Fitting a minibinder to an Actinomadura recombinase domain-containing protein

How do you cover a protein surface that is greasy in some places and charged in others? Burying nonpolar side chains is favorable, but every polar group that loses its water needs a new partner. Our target, a recombinase domain-containing protein from Actinomadura, poses this problem across a site made of helices and loops.

Here is the target, possibly one domain of the full protein: MPRRNAVPYGYRRIDDAQGNYVTQLPVEPQASVVREIISRAAQGQAIAGILRELEARGVPAPRGGPRWSWTVVHDIARNPAYIGRPSGAADPDDLDRVHWTPLVPDQLFFTAQRALAPPPGGSLPGYQAVALLLCALAPCRDLIASHLPSLS

And here is the starting binder, three helices in 66 residues: SRMRRNLMRMANALRQLYSSPRYAEFDEDFDRLFEDIEDAESDSQLEAALLFMIEIAQALERKAAQ

Here is the predicted structure of the unmutated complex.
Amino acid sequence: MPRRNAVPYGYRRIDDAQGNYVTQLPVEPQASVVREIISRAAQGQAIAGILRELEARGVPAPRGGPRWSWTVVHDIARNPAYIGRPSGAADPDDLDRVHWTPLVPDQLFFTAQRALAPPPGGSLPGYQAVALLLCALAPCRDLIASHLPSLS
Amino acid sequence: SRMRRNLMRMANALRQLYSSPRYAEFDEDFDRLFEDIEDAESDSQLEAALLFMIEIAQALERKAAQ
């Protein structure tokens, strides 16, 4: 563990006497916010709806401000740290075991992942889908089309 | 970056397409989208902003169908 202070939102770091990482434990109220984000994503709520609900209740963003970015909510909803697994681990055995206290059950987390995934079988690539949609809806399709090749 | 410039032009075009007062409830969503595009520090964050733009576009389409 190269960083001593960086644990995901909703956790606090626990060190040994020498300052070495031992584990991370839930910290409230942030852990409850994480559980809410993942639960709402699993229900199929749009990320923009989730962030508006948090802001309406005055929930501070991870950087302490009143404003949540869509990206931050999305990244929390997809982070396997919340089921106790590392992200991007090289060893498949590390991905199969729990490394620290989870905030949500595996079933809820994977339901959220399915709800956040594009629909199967009918989806265009994300950027191309937006560009094609805008071209279909807009008199400015020539402007949009000039940028399509640069993104695919 | 080129990806940032392209996303900003697309976001502006989307907003212009839905500029009538019927869609004013989306003004905050667009402001957030522009901020996310400007503040992105990686291609991964720009891809997340694209996903956000798709979410806005889908919501606008649903509103337009009412």

The structures are computed, and so is every gain or loss in binding; nothing has been measured.

At the start, binder helix 2 makes salt bridges to target R52, E55 and R67. Helix 3 gathers around target W70, and helix 1 touches target L134. Mutations are always in the binder, and each variant is compared with the best design so far, which we will call the template.

We begin with L17F and E28R together, and the predicted effect is negative. Binder L17, in helix 1, has no lasting contact with the target, while E28, in helix 2, pairs with target R67. The variant cannot be placed reliably. Turning that attraction into repulsion could be the cause, but we cannot separate the two mutations.

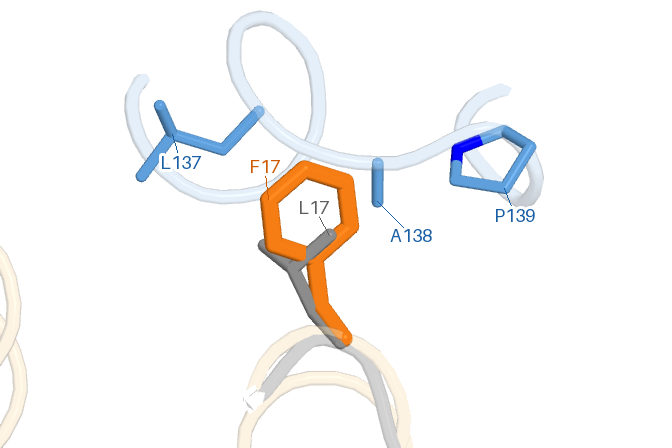
L17F overlaid on the template's pose near target L137, A138 and P139, with the old side chain gray, the new one orange and target residues blue. Here and below, any dashes link polar atoms that lie close in one sampled model; only those that persist from model to model count as bonds in the text.

Combining R32A with E55I also has a negative predicted effect. Binder R32 forms a salt bridge with target E55 and a hydrogen bond to the backbone of target W68. The binder's own E55, in helix 3, hydrogen bonds to target W70 and the backbone of I47 and A48. Neither new side chain can make such bonds, which may be why no convincing binding mode emerges.

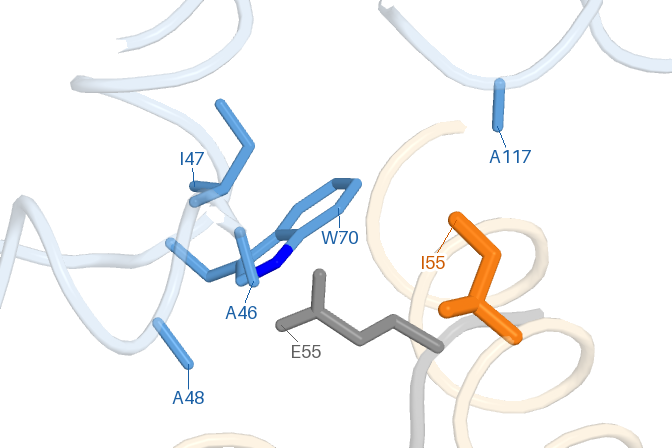
Binder E55I beside target A46, I47, A48 and W70.

For R9E, the predicted effect is neutral. Binder R9, in helix 1, has no regular partner on the target, so there may be little to lose by reversing its charge. The variant's placement is uncertain, however, and we keep the template.

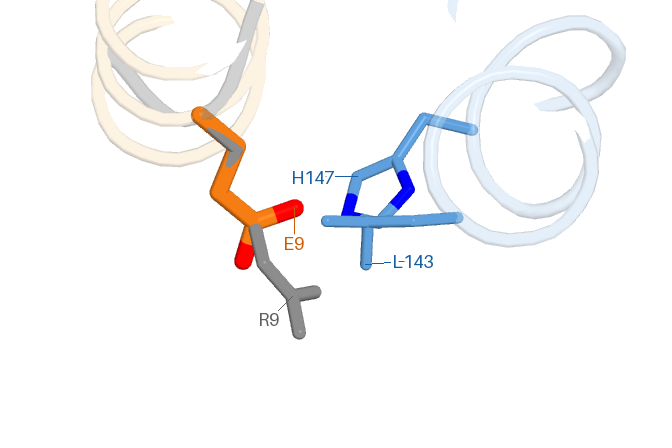
R9E overlaid on the template's pose, with target L143 and H147.

E28W likewise leaves predicted binding about where it was. The salt bridge to target R67 goes, and the tryptophan lies against target A48, L51 and R52. The binder shifts, its D36 and D39 take up R67, and its F52 reaches target A48. This looks like an even trade, and it is not carried forward.

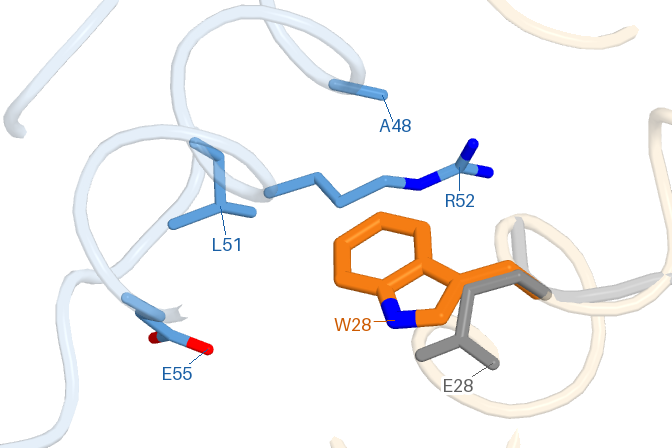
E28W near target A48, L51, R52 and E55, with the old binder overlaid on the new pose.

Now take L50R with F52Y, whose predicted effect is negligible. In helix 3, the arginine reaches target G126 where leucine had no consistent contact, and tyrosine rests against target W70 as phenylalanine did. But the binder moves, and its E55 loses touch with target A46 and I47, including the I47 hydrogen bond. Gains and losses may cancel.

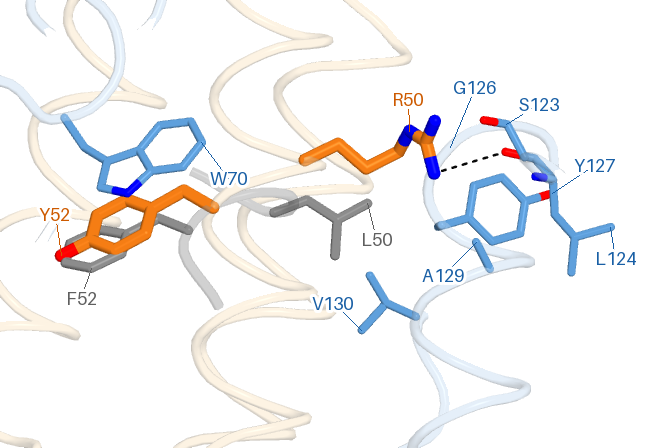
L50R and F52Y, with target W70, G126 and Y127.

Pairing L51F with F52Y is again neutral in the prediction. Both binder positions stay against target W70, suggesting that these aromatic replacements are tolerated. Binder D36 gains a hydrogen bond to target S69, while binder E55 loses its packing against target I47. Our template remains the starting design.

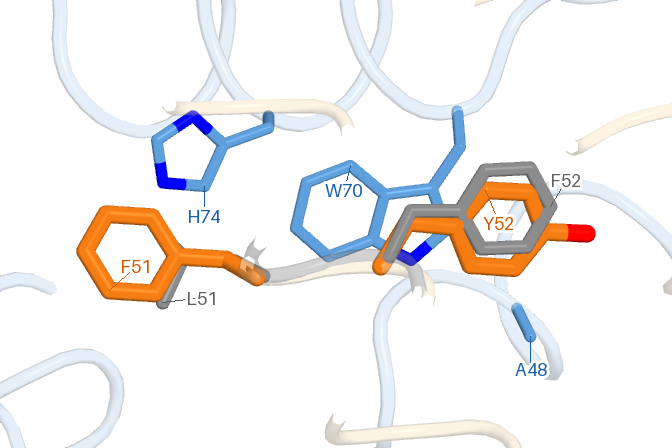
Binder L51F and F52Y near target A48, W70 and H74.

With D36E, the predicted effect is large and positive. The aspartate in helix 2 only grazes target S69, W70 and T71. Glutamate settles against S69 and W70 and hydrogen bonds to the backbone of W70 and T71, as well as to the T71 side chain. The charge is unchanged, so the likely explanation is reach: an extra methylene brings the carboxylate close enough to these donors. This variant becomes the template.

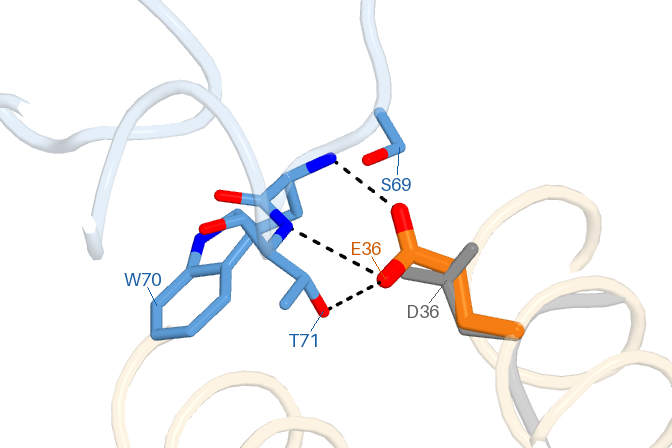
D36E at target S69, W70 and T71, with the old binder overlaid on the new pose.

F52V has a strongly negative predicted effect. Binder F52 lies against target W70, and with valine there is no dependable model of the complex. Recall that the variants with tyrosine here held their ground. A short, branched side chain probably cannot cover the tryptophan as a ring does.

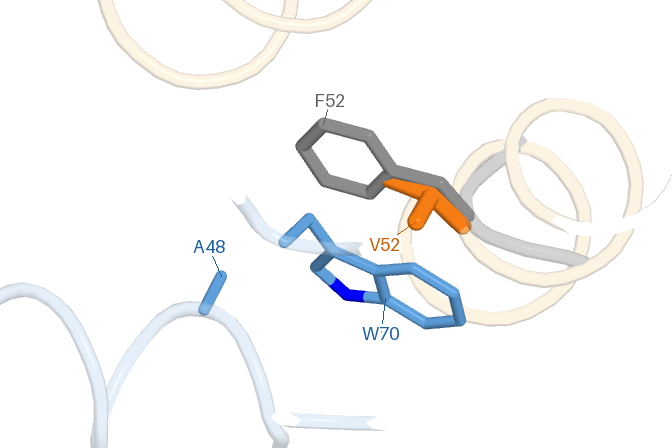
F52V overlaid on the template's pose beside target A48 and W70.

Next is R32N, and its predicted effect is negative. Although binder R32 sits near the like charge of target R67, it touches target L51, pairs with target E55 and bonds to the W68 backbone. Asparagine merely brushes target L51 and R67, and a shift brings binder E28 near the similarly charged target E55. Arginine's length and charge both appear useful.

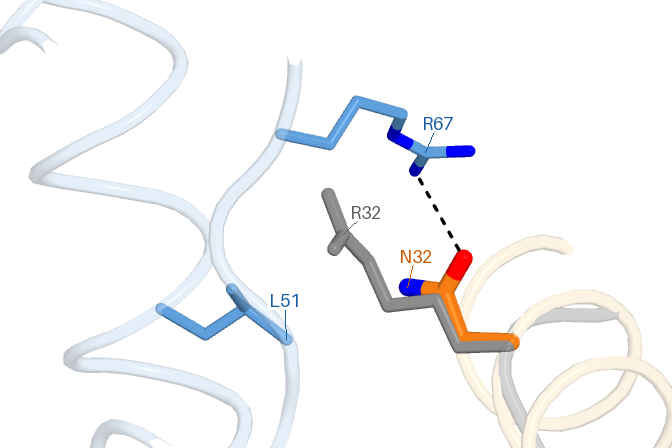
R32N near target L51 and R67, with the old binder overlaid on the new pose.

M10Q makes little predicted difference. The methionine in helix 1 contacts target L134, L137 and C140, whereas glutamine contacts L133 and L134. Its similar length may preserve enough packing despite the polar tip. The template keeps methionine.

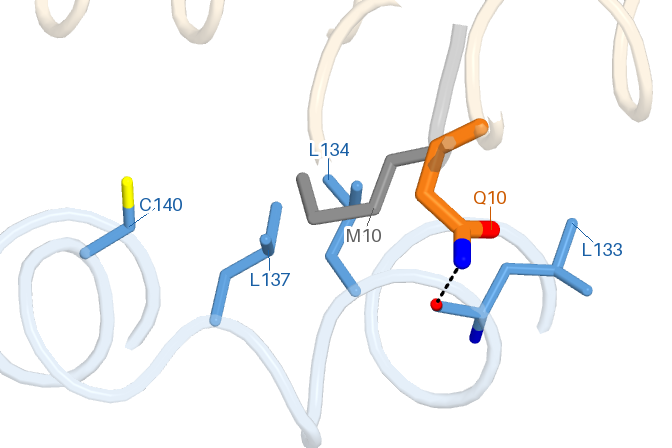
M10Q among target L133, L134, L137 and C140.

For A48F, in binder helix 3, the prediction is negative. Alanine touches target T71, and phenylalanine extends to H74 too, but the binder shifts and its E28 approaches target E55. The ring may be too bulky to fit without disturbing the rest of the interface.

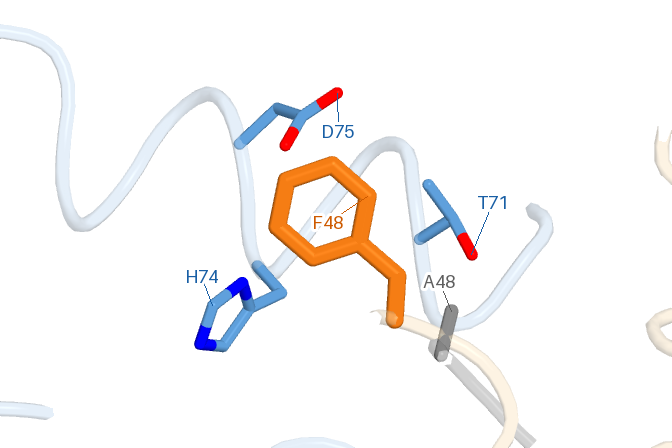
Binder A48F beside target T71, H74 and D75.

The predicted effect of E35W is strongly negative. Binder E35, in helix 2, forms a salt bridge with target R67, and the variant finds no trustworthy position on the target. The lost charge, the added bulk or both could be responsible. Notice that the same substitution was tolerated at binder position 28, so acids along one helix need not be equivalent.

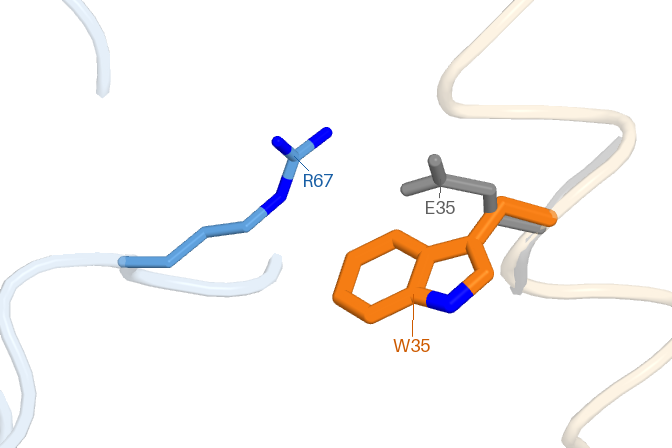
E35W overlaid on the template's pose, with target R67.

E47L and E55Y together give a large negative predicted effect. In helix 3, binder E47 touches target L143, and binder E55 hydrogen bonds to target I47, A48 and W70. The variant's binding mode is unresolved. Tyrosine would struggle to replace a carboxylate facing backbone amides, and both variants lacking this glutamate fare worse, though neither changes it alone.

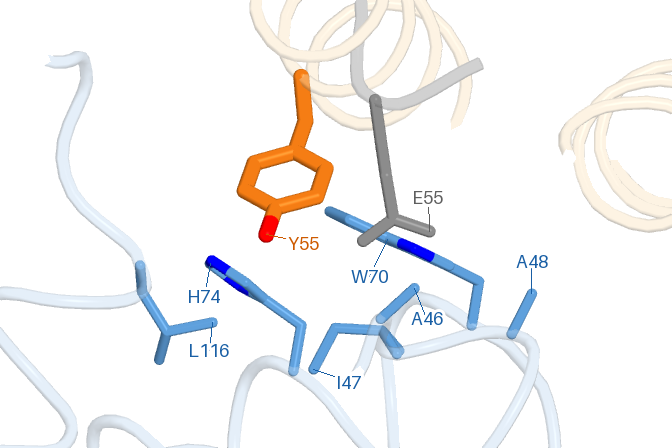
Binder E55Y among target A46, I47, A48, W70 and H74.

Back in helix 1, M3L with N6T has a positive predicted effect. Binder M3 skims target L143, and its replacement has no stable contact. Binder N6 rests against target P139 and C140, while threonine only just reaches L137. The binder shifts, but these contacts do not explain the gain, and neither mutation can take the credit alone. Both enter the template.

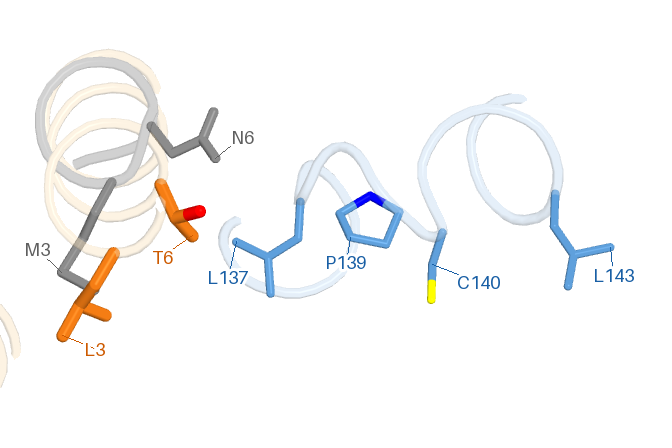
M3L and N6T, with target L137, P139, C140 and L143.

E36F comes out strongly negative in the prediction. Binder E36 hydrogen bonds to target W70 and T71, which a phenyl ring cannot do, and the complex is no longer modelled with confidence. Taken with the aspartate result, this suggests that the position needs an acceptor as well as reach.

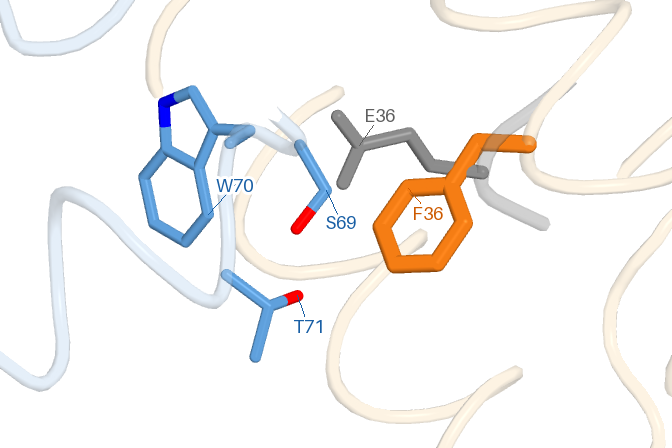
E36F at target S69, W70 and T71.

With A48T, the predicted effect is positive. Where the binder's alanine touches target T71, threonine meets W70, T71 and H74. Binder I54 also gains contact with target Y127, while binder E36 gives up packing against S69 and W70. Given the phenylalanine result, a modest increase in size seems to fill this space without crowding it. We keep the threonine.

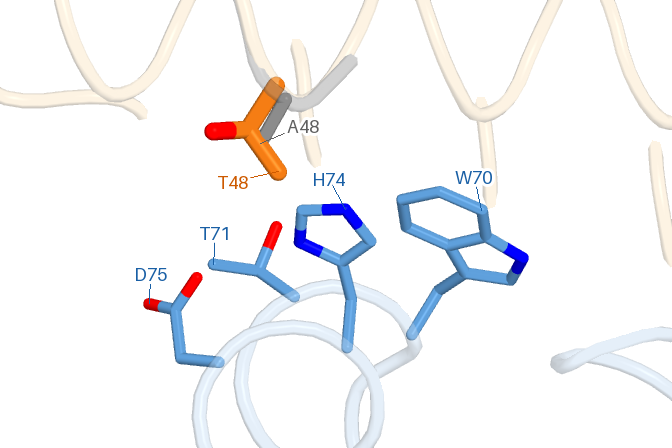
Binder A48T beside target W70, T71, H74 and D75.

The best design therefore carries M3L, N6T, D36E and A48T: SRLRRTLMRMANALRQLYSSPRYAEFDEDFDRLFEEIEDAESDSQLETALLFMIEIAQALERKAAQ

Relative to the start, the predicted effect is strongly positive, and the interface is modelled with confidence.

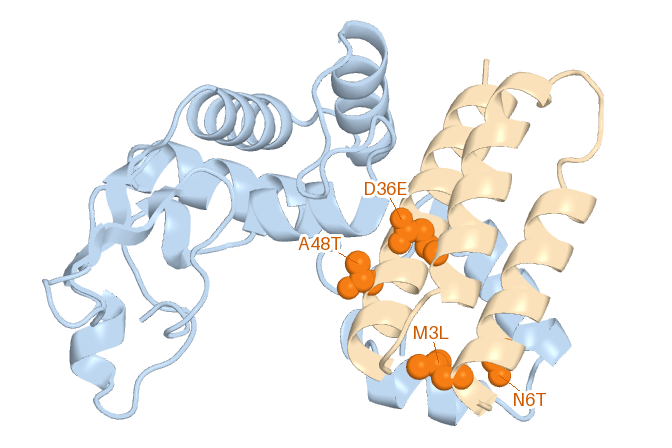
The whole final complex, with the target pale blue, the binder pale orange and the side chains changed by M3L, N6T, D36E and A48T as orange spheres.

So what does this target want from a binder? On helix 2, the predictions favor charged side chains long enough to meet specific partners: glutamate at 36 for target W70 and T71, glutamate at 35 for target R67, and arginine at 32 for target E55 and the W68 backbone.

On helix 3, they favor surrounding target W70 with an aromatic ring at binder position 52, a hydrophobic residue at 51 and a compact threonine at 48. Glutamate at binder position 55 appears to suit the backbone of target I47 and A48, although that evidence comes from paired mutations. Helix 1 covers the nonpolar patch around target L133, L134 and L137. It tolerates glutamine at 10, and L3 and T6 are favored as a pair for reasons that remain unclear.

The predictions argue against shortening binder side chains 32, 36 or 52, and against putting bulky rings at 35, 36 or 48. They favor packing that fits the available space and leaves the polar partnerships intact.